# Mutating a nanobody against a bacterial CBS domain protein

The target was a bacterial CBS domain-containing protein.

Target sequence: MDPKKTQIKDIMQAQVKTISAKTPIEAAAQMMYEQKVSSLIIEPVDERDSFGILTRKDVIEALIIDRMLEFPQLVEDVMSKPAITASGNLSIENCLKLMRMAGTRRLPVVDGTKLTGIISNTDIFISYFRKS

Starting nanobody, numbered sequentially along the chain: QVQLVESGGGLVQAGGSLRLSCAASGFTSSNLIFAWYRQAPGKEREWVAAIRLRTGSPRYADSVKGRFTISRDNAKNTVYLQMNSLKPEDTAVYYCNVDAKRIYEGWKEYWGQGTQVTVSA

The two are predicted to dock like this:
Amino acid sequence: MDPKKTQIKDIMQAQVKTISAKTPIEAAAQMMYEQKVSSLIIEPVDERDSFGILTRKDVIEALIIDRMLEFPQLVEDVMSKPAITASGNLSIENCLKLMRMAGTRRLPVVDGTKLTGIISNTDIFISYFRKS
Amino acid sequence: QVQLVESGGGLVQAGGSLRLSCAASGFTSSNLIFAWYRQAPGKEREWVAAIRLRTGSPRYADSVKGRFTISRDNAKNTVYLQMNSLKPEDTAVYYCNVDAKRIYEGWKEYWGQGTQVTVSA
């Protein structure tokens, strides 16, 4: 793999799980568990809106540490929005730099406004060892 | 950066009213819970009331239910605590507190410097 040339669209997870911003956080946790995913994407409601992202860390902290004075919590209360996104055309090297700048190990991958996948540092790590 | 500035404290006779304000700036999200805490001399800080900014849904400690009302003005990024039927035991420094979910960094608490409320018998 050449990290300056290999594009993230070629190594990313194209099957992305999404969830409604209005979903209770407990249900989001259950979905992550059942679908075996570490993050869920919240799609923009229109062209003027941004993506959101919800991670396992966000969910577990909300359930165990952040009691929120007994307020009910929805995905929209816990997610990161706006999420920083990546173009599928980015090189691995530039994607890693973007992850470092954003302080995250995963980014939604978009083509214009269309969600096409999710890229993680695990995807990049695995691709480093691929010989073909 | 986040700043919280309380105002509206003062001296009032028992049975009177005061309105506290907490003006907030520097937030990057509307995903906030505002709370009022108070601390009387020699006592631990205690929670008084809270409001989720997005919905306006309020919560109150039992000791203030029916006497205090928390409200919001989203246009001014300001939360209010209307304190009616004040008692000498309400005497304390009142602190504004915000729990905010930060993008990619988890939750963080922010505190104001406090405003003194003194209720004379």
């Amino acid at each position: 793999m050449d990290p300056k040339k290999t594009q993230i669209k070629d190594i990313m997870q194209a099957q992305v799980k999404t969830i409604s911003a209005k979903t209770p956080i407990e249900a989001a946790a259950q979905m992550m568990y059942e679908q075996k995913v570490s993050s869920l994407i919240i799609e923009p409601v229109d062209e003027r809106d941004s993506f959101g992202i919800l991670t396992r860390k966000d969910v577990i902290e909300a359930l165990i540490i952040d009691r929120m004075l007994e307020f009910p919590q929805l995905v929209e209360d816990v997610m990161s929005k706006p999420a920083i996104t990546a173009s599928g055309n980015l090189s691995i090297e530039n994607c890693l730099k973007l992850m470092r700048m954003a302080g995250t190990r995963r980014l939604p991958v978009v083509d214009g406004t269309k969600l096409t996948g999710i890229i993680s540092n695990t995807d990049i790590f695995i691709s480093y060892f691929r010989k073909s | 950066q986040v700043q919280l500035v309380e105002s509206g404290g003062g001296l009032v006779q028992a049975g009177g009213s005061l309105r506290l304000s907490c003006a907030a700036s520097g937030f990057t999200s509307s995903n906030l819970i505002f709370a009022w805490y108070r601390q009387a001399p020699g006592k631990e800080r205690e929670w008084v009331a809270a409001i989720r900014l997005r919905t306006g849904s309020p919560r109150y400690a039992d000791s203030v239910k029916g006497r205090f009302t928390i409200s919001r003005d989203n246009a001014k990024n300001t939360v209010y605590l209307q304190m009616n039927s004040l008692k000498p035991e309400d005497t304390a420094v009142y602190y504004c507190n915000v729990d905010a979910k930060r993008i990619y960094e988890g939750w963080k608490e922010y505190w104001g410097q406090g405003t003194q409320v003194t209720v004379s018998a």

Nothing was measured in a lab: every structure and every effect on binding here is a computed prediction.

## 1. D99Y and Y104S

Both mutations fell in the nanobody's CDR3. D99 only grazed target M68, while Y104 lay against target I53, S80, I84 and T104, with backbone-mediated hydrogen bonds to S80 and I84.

For this variant, predicted affinity declined sharply, and no reliable bound pose emerged. Serine probably could not cover the surface the tyrosine ring had occupied, although the added bulk at 99 may also have hurt. The starting design remained the parent.

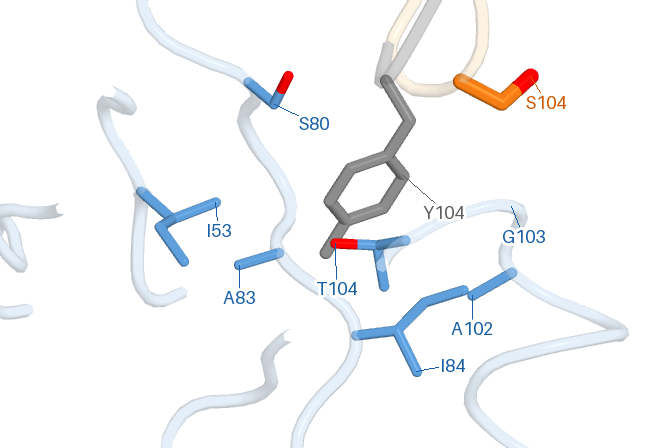
Y104S laid onto the parent's pose, with the old side chain gray, the new one orange, and target residues including I53, S80, I84 and T104 blue. Dashes in these pictures mark polar contacts in a single prediction; the text counts only contacts that most of the models share.

## 2. R52V and W107F

In CDR2, R52 rested on target F71 and formed a salt bridge with target D77. In CDR3, W107 touched target M68 and hydrogen-bonded to D66.

The pair produced much weaker predicted binding and was dropped. The nanobody could not be placed with confidence. Valine lacks arginine's charge and phenylalanine lacks tryptophan's hydrogen-bond donor, so either lost polar contact could have contributed.

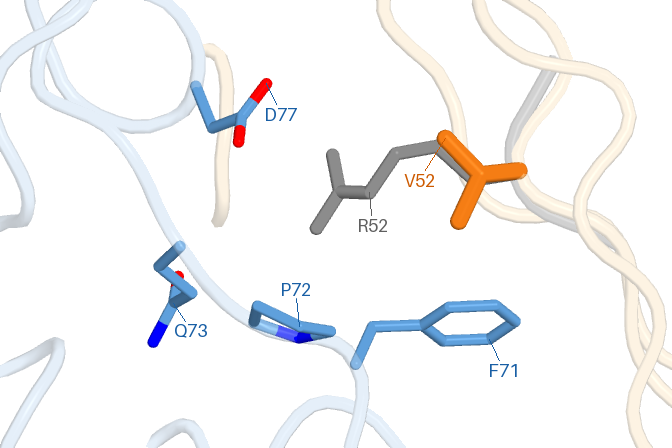
R52V laid onto the parent's pose, beside target F71, P72, Q73 and D77.

## 3. I33Y, S57L and K101W

I33 in CDR1 sat against target M68 and F71, and S57 in CDR2 also met F71. K101 in CDR3 reached two helical target residues, forming a salt bridge with D58 and leaning on V78.

Modelled binding after these mutations was far weaker, so the parent stayed. With no dependable pose, the cause was uncertain, but the variant removed a charge suited to D58 and added bulk at three contact positions.

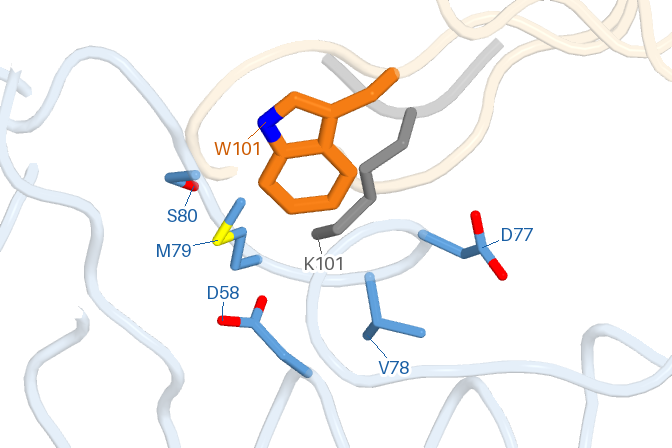
K101W laid onto the parent's pose, near target D58 and D77 through S80.

## 4. I33M

This mutation changed only the CDR1 isoleucine lying against target M68 and F71.

Its predicted effect was unfavorable for binding, and I33 was kept. The variant's pose was uncertain. Since methionine is also hydrophobic, shape may have mattered: a compact, branched side chain could fit these loop residues better than a long, flexible one.

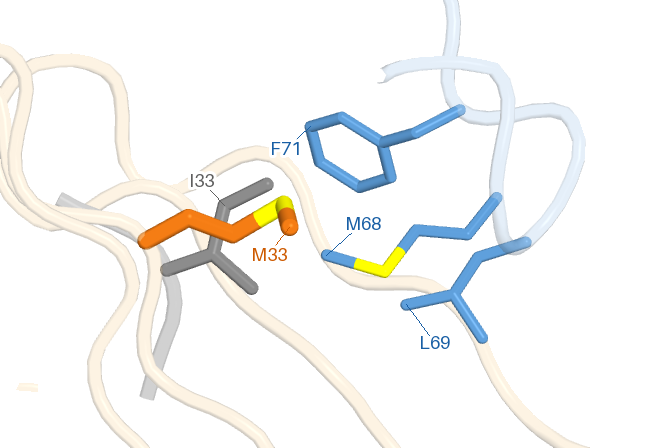
I33M with target M68, L69 and F71.

## 5. R102G and I103N

These CDR3 neighbors faced a target loop, where R102 brushed S80 and I103 rested on K81.

Predicted binding improved over the parent, and both mutations were carried forward. G102 made no lasting contact, but N103 lay against target S80 and K81 and hydrogen-bonded to the backbone of K81 and P82. Nanobody Y104 also picked up target A83.

An amide can pair with exposed backbone as isoleucine's side chain cannot. Glycine may also have helped, by letting CDR3 bend or by removing a positive charge near target K81.

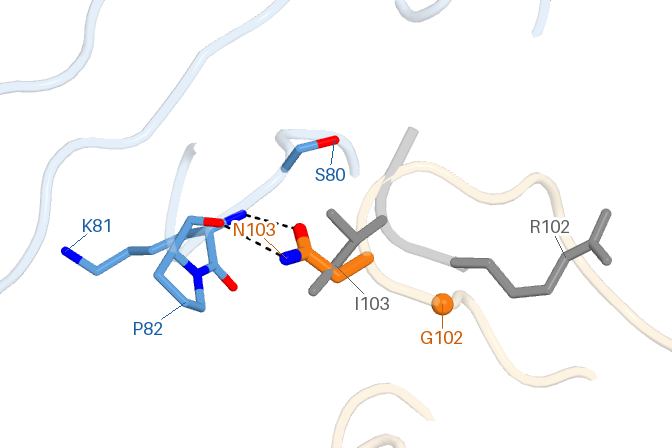
I103N and R102G beside target S80, K81 and P82.

## 6. N31R, P58A and D99L

N31 in CDR1 hydrogen-bonded to the backbone of target D77. P58 in CDR2 had no consistent contact, and D99 in CDR3 only skimmed target M68.

For the triple variant, computed affinity improved, making it the new parent. R31 lay along target D77 and hydrogen-bonded to the M79 backbone, A58 grazed target F71, and L99 met target I65.

Elsewhere, nanobody R52 gained a hydrogen bond to target Q73, R59 formed a salt bridge with target E70, and K101 regained its bridge to target D58. In exchange, the nanobody lost N103's bond to P82, Y104's contact with A83 and W107's packing against D66.

Adding arginine and removing aspartate plausibly suited this acidic surface, though no single mutation could be credited.

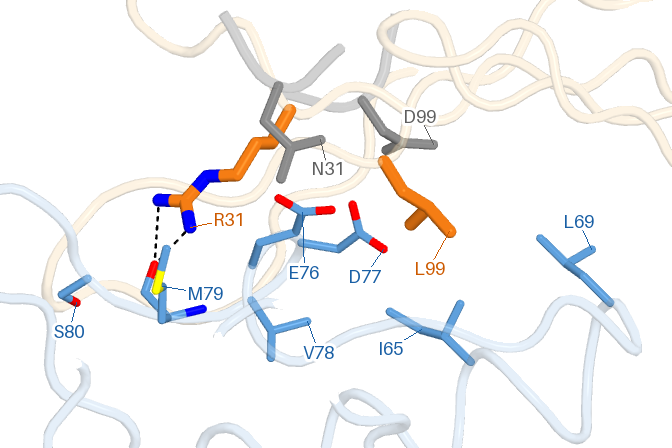
N31R and D99L with target I65, L69 and E76 through S80.

## 7. R31F, I33Y and N103G

In the parent, R31 touched target D77 and bonded to the M79 backbone, while I33 met target F71. N103 lay on target S80 and K81, bonding to the latter's backbone.

These mutations produced far weaker modelled binding, with no trustworthy pose, and were discarded. Neither phenylalanine nor glycine offers a side-chain hydrogen bond to the target's backbone, and tyrosine may have been too large at 33.

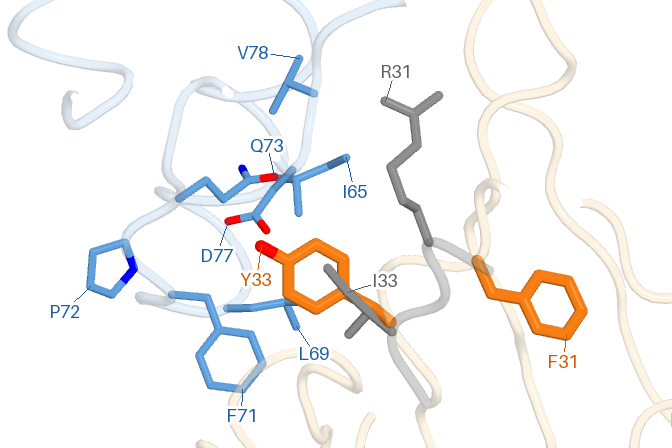
I33Y and R31F among target residues including I65, L69, F71 and D77.

## 8. I33L, L99V and N103V

Two conservative swaps altered I33, which touched target F71, and L99, which touched target I65. The third replaced the N103 amide beside target S80 and K81.

Binding afterward was predicted to be much weaker, and the parent was retained. No clear pose was found. Losing the amide was one plausible cause, and leucine's different branching at 33 another, in keeping with I33M. A cost from L99V could not be excluded.

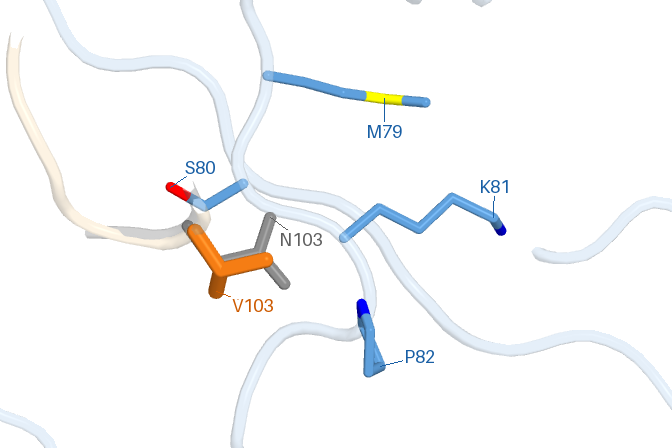
N103V beside target M79, S80, K81 and P82.

## 9. I51V, R52L and K101I

I51 in CDR2 scarcely reached target F71. Its neighbor R52 lay across target F71, Q73 and D77, with hydrogen bonds to Q73 and the P72 backbone and a salt bridge to D77. K101 paired with target D58 and bonded to the V78 backbone.

The computed effect was strongly unfavorable, leaving the pose unresolved and the parent unchanged. Replacing two positive side chains with hydrocarbons probably deprived the target's aspartates of their partners.

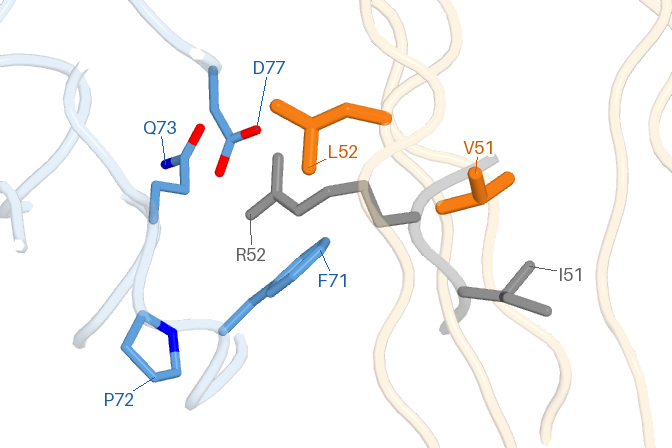
R52L and I51V with target F71, P72, Q73 and D77.

## 10. N103L, E105G and E109D

All three positions were in CDR3. N103 contacted target S80 and K81, E105 lightly touched target D58, and E109 had no stable partner on the target.

Predicted binding deteriorated steeply versus the parent, and the variant, which lacked a credible pose, was set aside. Leucine resembles asparagine in size but cannot make its hydrogen bond. Glycine at 105 might also have loosened the loop next to Y104.

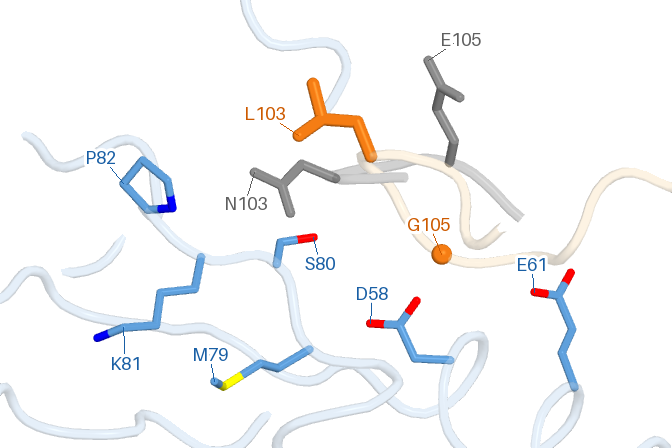
N103L and E105G laid onto the parent's pose, near target D58, E61 and M79 through P82.

## 11. N103M

Here N103, which rested on target S80 and K81 and bonded to the K81 backbone, was mutated alone.

For the N103M variant, predicted affinity declined, so asparagine stayed. Methionine touched target S80, K81 and P82 but made no hydrogen bond. This suggested that the loop rewarded a polar partner for its backbone more than extra packing, consistent with the earlier isoleucine, glycine, valine and leucine results.

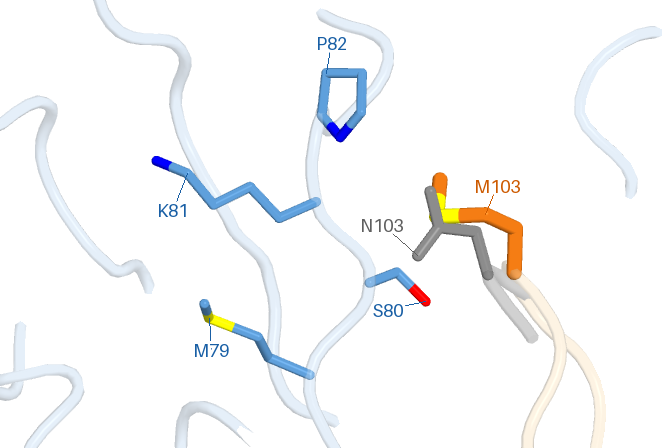
N103M beside target M79, S80, K81 and P82.

## 12. L53S

L53 in CDR2 made no persistent contact with the target.

L53S left modelled binding essentially unaltered and was not adopted. Serine did not engage the target either, which probably explained the tolerance. Nearby, nanobody R52 gained a hydrogen bond to the target's F71 backbone, while R54 came close to the like charge of target K22.

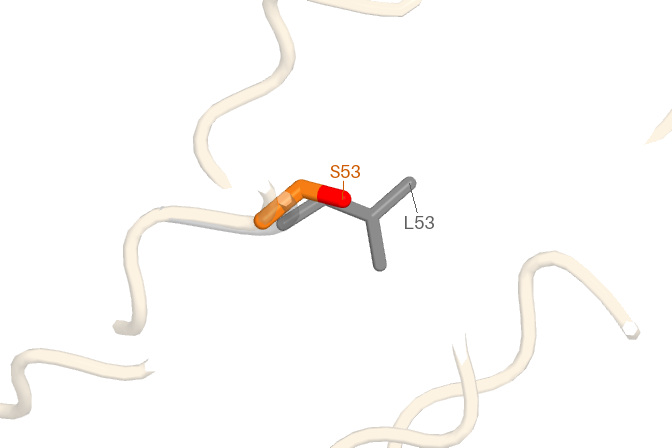
L53S, with no target residue close enough to be drawn.

## 13. W107A

W107 in CDR3 had begun against target D66 and M68, but in the current parent it leaned on I65.

Predicted binding after W107A was stronger, and this variant became the parent. Alanine only brushed target D66. Nanobody I33 gained contacts with target M68 and D77, and framework W47 moved from target L69 to E70. R52 lost its hydrogen bond to target Q73, and R54 stopped packing against target E76.

Removing the large ring may have let the surrounding residues settle more favorably. It also cast suspicion on R52V in variant 2, although the parent and the replacement at 107 differed there.

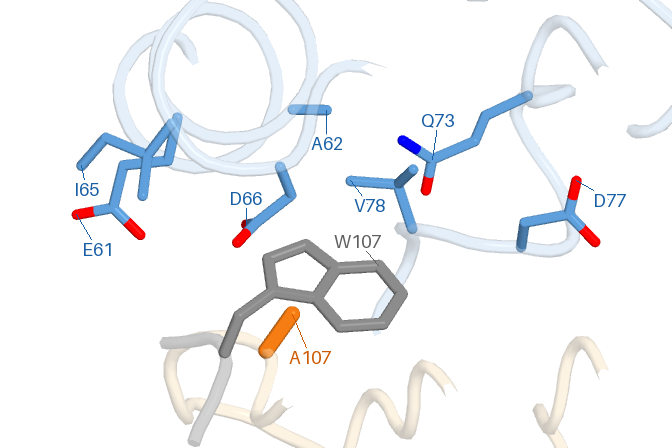
W107A among target residues including E61, A62, I65 and D66.

## 14. I51W and L99F

I51 in CDR2 made glancing contact with target F71, while L99 in CDR3 now sat against target D66 and M68.

The predicted effect was highly unfavorable for binding, and neither mutation was kept. W51 had no sustained target contact, and F99 touched target D66 and L69 but no longer M68. Tryptophan might have distorted CDR2, or phenylalanine might have fitted poorly, but the contacts alone did not explain so large a drop.

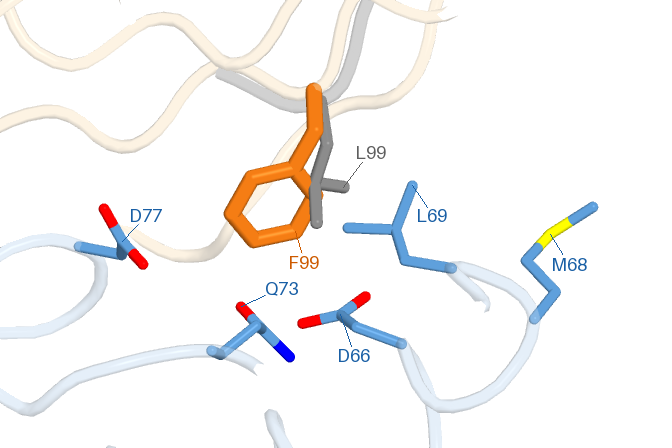
L99F with target D66, M68, L69, Q73 and D77.

## 15. A50V

The methyl group of A50 in CDR2 lay against target F71.

Computed binding deteriorated versus the parent, so alanine remained. Valine still touched F71, and no lost contact accounted for the result. The space beside the ring may simply have been too tight for a branched side chain.

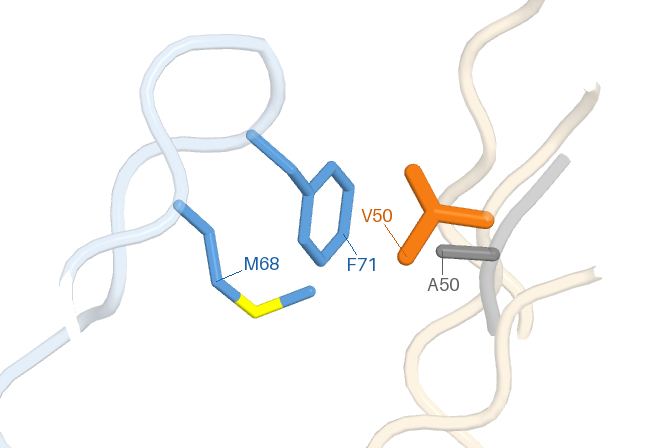
A50V beside target M68 and F71.

## 16. I51V

I51, at the fringe of the contact with target F71, was shortened by one carbon.

For the I51V variant, predicted affinity held steady, and the parent was kept. Valine grazed F71 much as isoleucine had. That tolerance pointed to R52L, K101I or both as the likelier cause of the loss in variant 9.

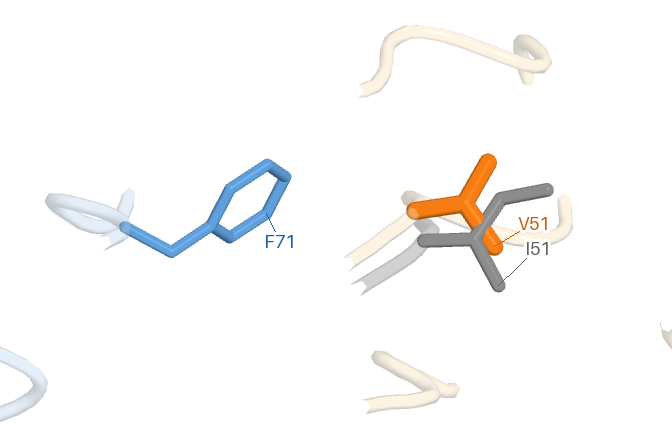
I51V beside target F71.

## What this target wants from a binder

The best design was variant 13, carrying N31R, P58A, D99L, R102G, I103N and W107A. It was predicted to bind far better than the starting nanobody, with a confidently modelled interface.

Final sequence: QVQLVESGGGLVQAGGSLRLSCAASGFTSSRLIFAWYRQAPGKEREWVAAIRLRTGSARYADSVKGRFTISRDNAKNTVYLQMNSLKPEDTAVYYCNVLAKGNYEGAKEYWGQGTQVTVSA

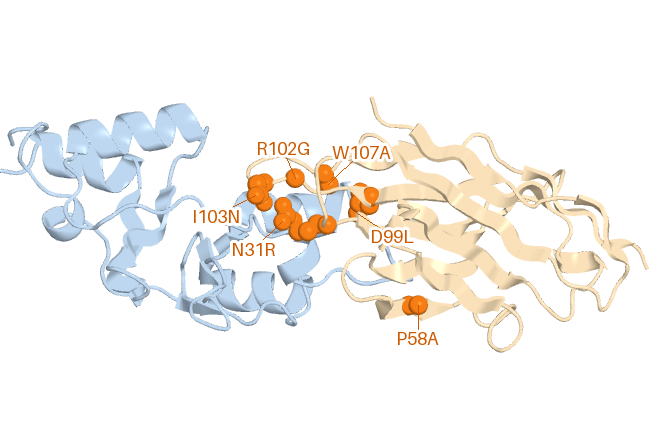
The whole final complex, with the target pale blue, the nanobody pale orange and side chains that differ from the start as orange spheres.

The predictions favored positive side chains facing the target's acidic helical residues: nanobody R52 with D77, R54 with E76 and K101 with D58. Along the target's M79 to K81 loop, they favored side chains able to hydrogen-bond to backbone, supplied by R31 and N103. Next door, Y104 spread an aromatic ring across target I53, S80, I84 and T104.

Around target M68 and F71, the predictions favored closely fitted nonpolar residues: isoleucine at 33, alanine at 50 and leucine at 99, with nanobody W47 and R59 engaging target E70. A small residue suited 107, while 51 tolerated valine and 53 tolerated serine.

Single mutations argued against methionine at 33 or 103 and valine at 50. Combined mutations, where blame was less certain, argued against removing the charges at 31, 52 and 101, shrinking Y104, or putting aromatic bulk at 33, 51 and 99.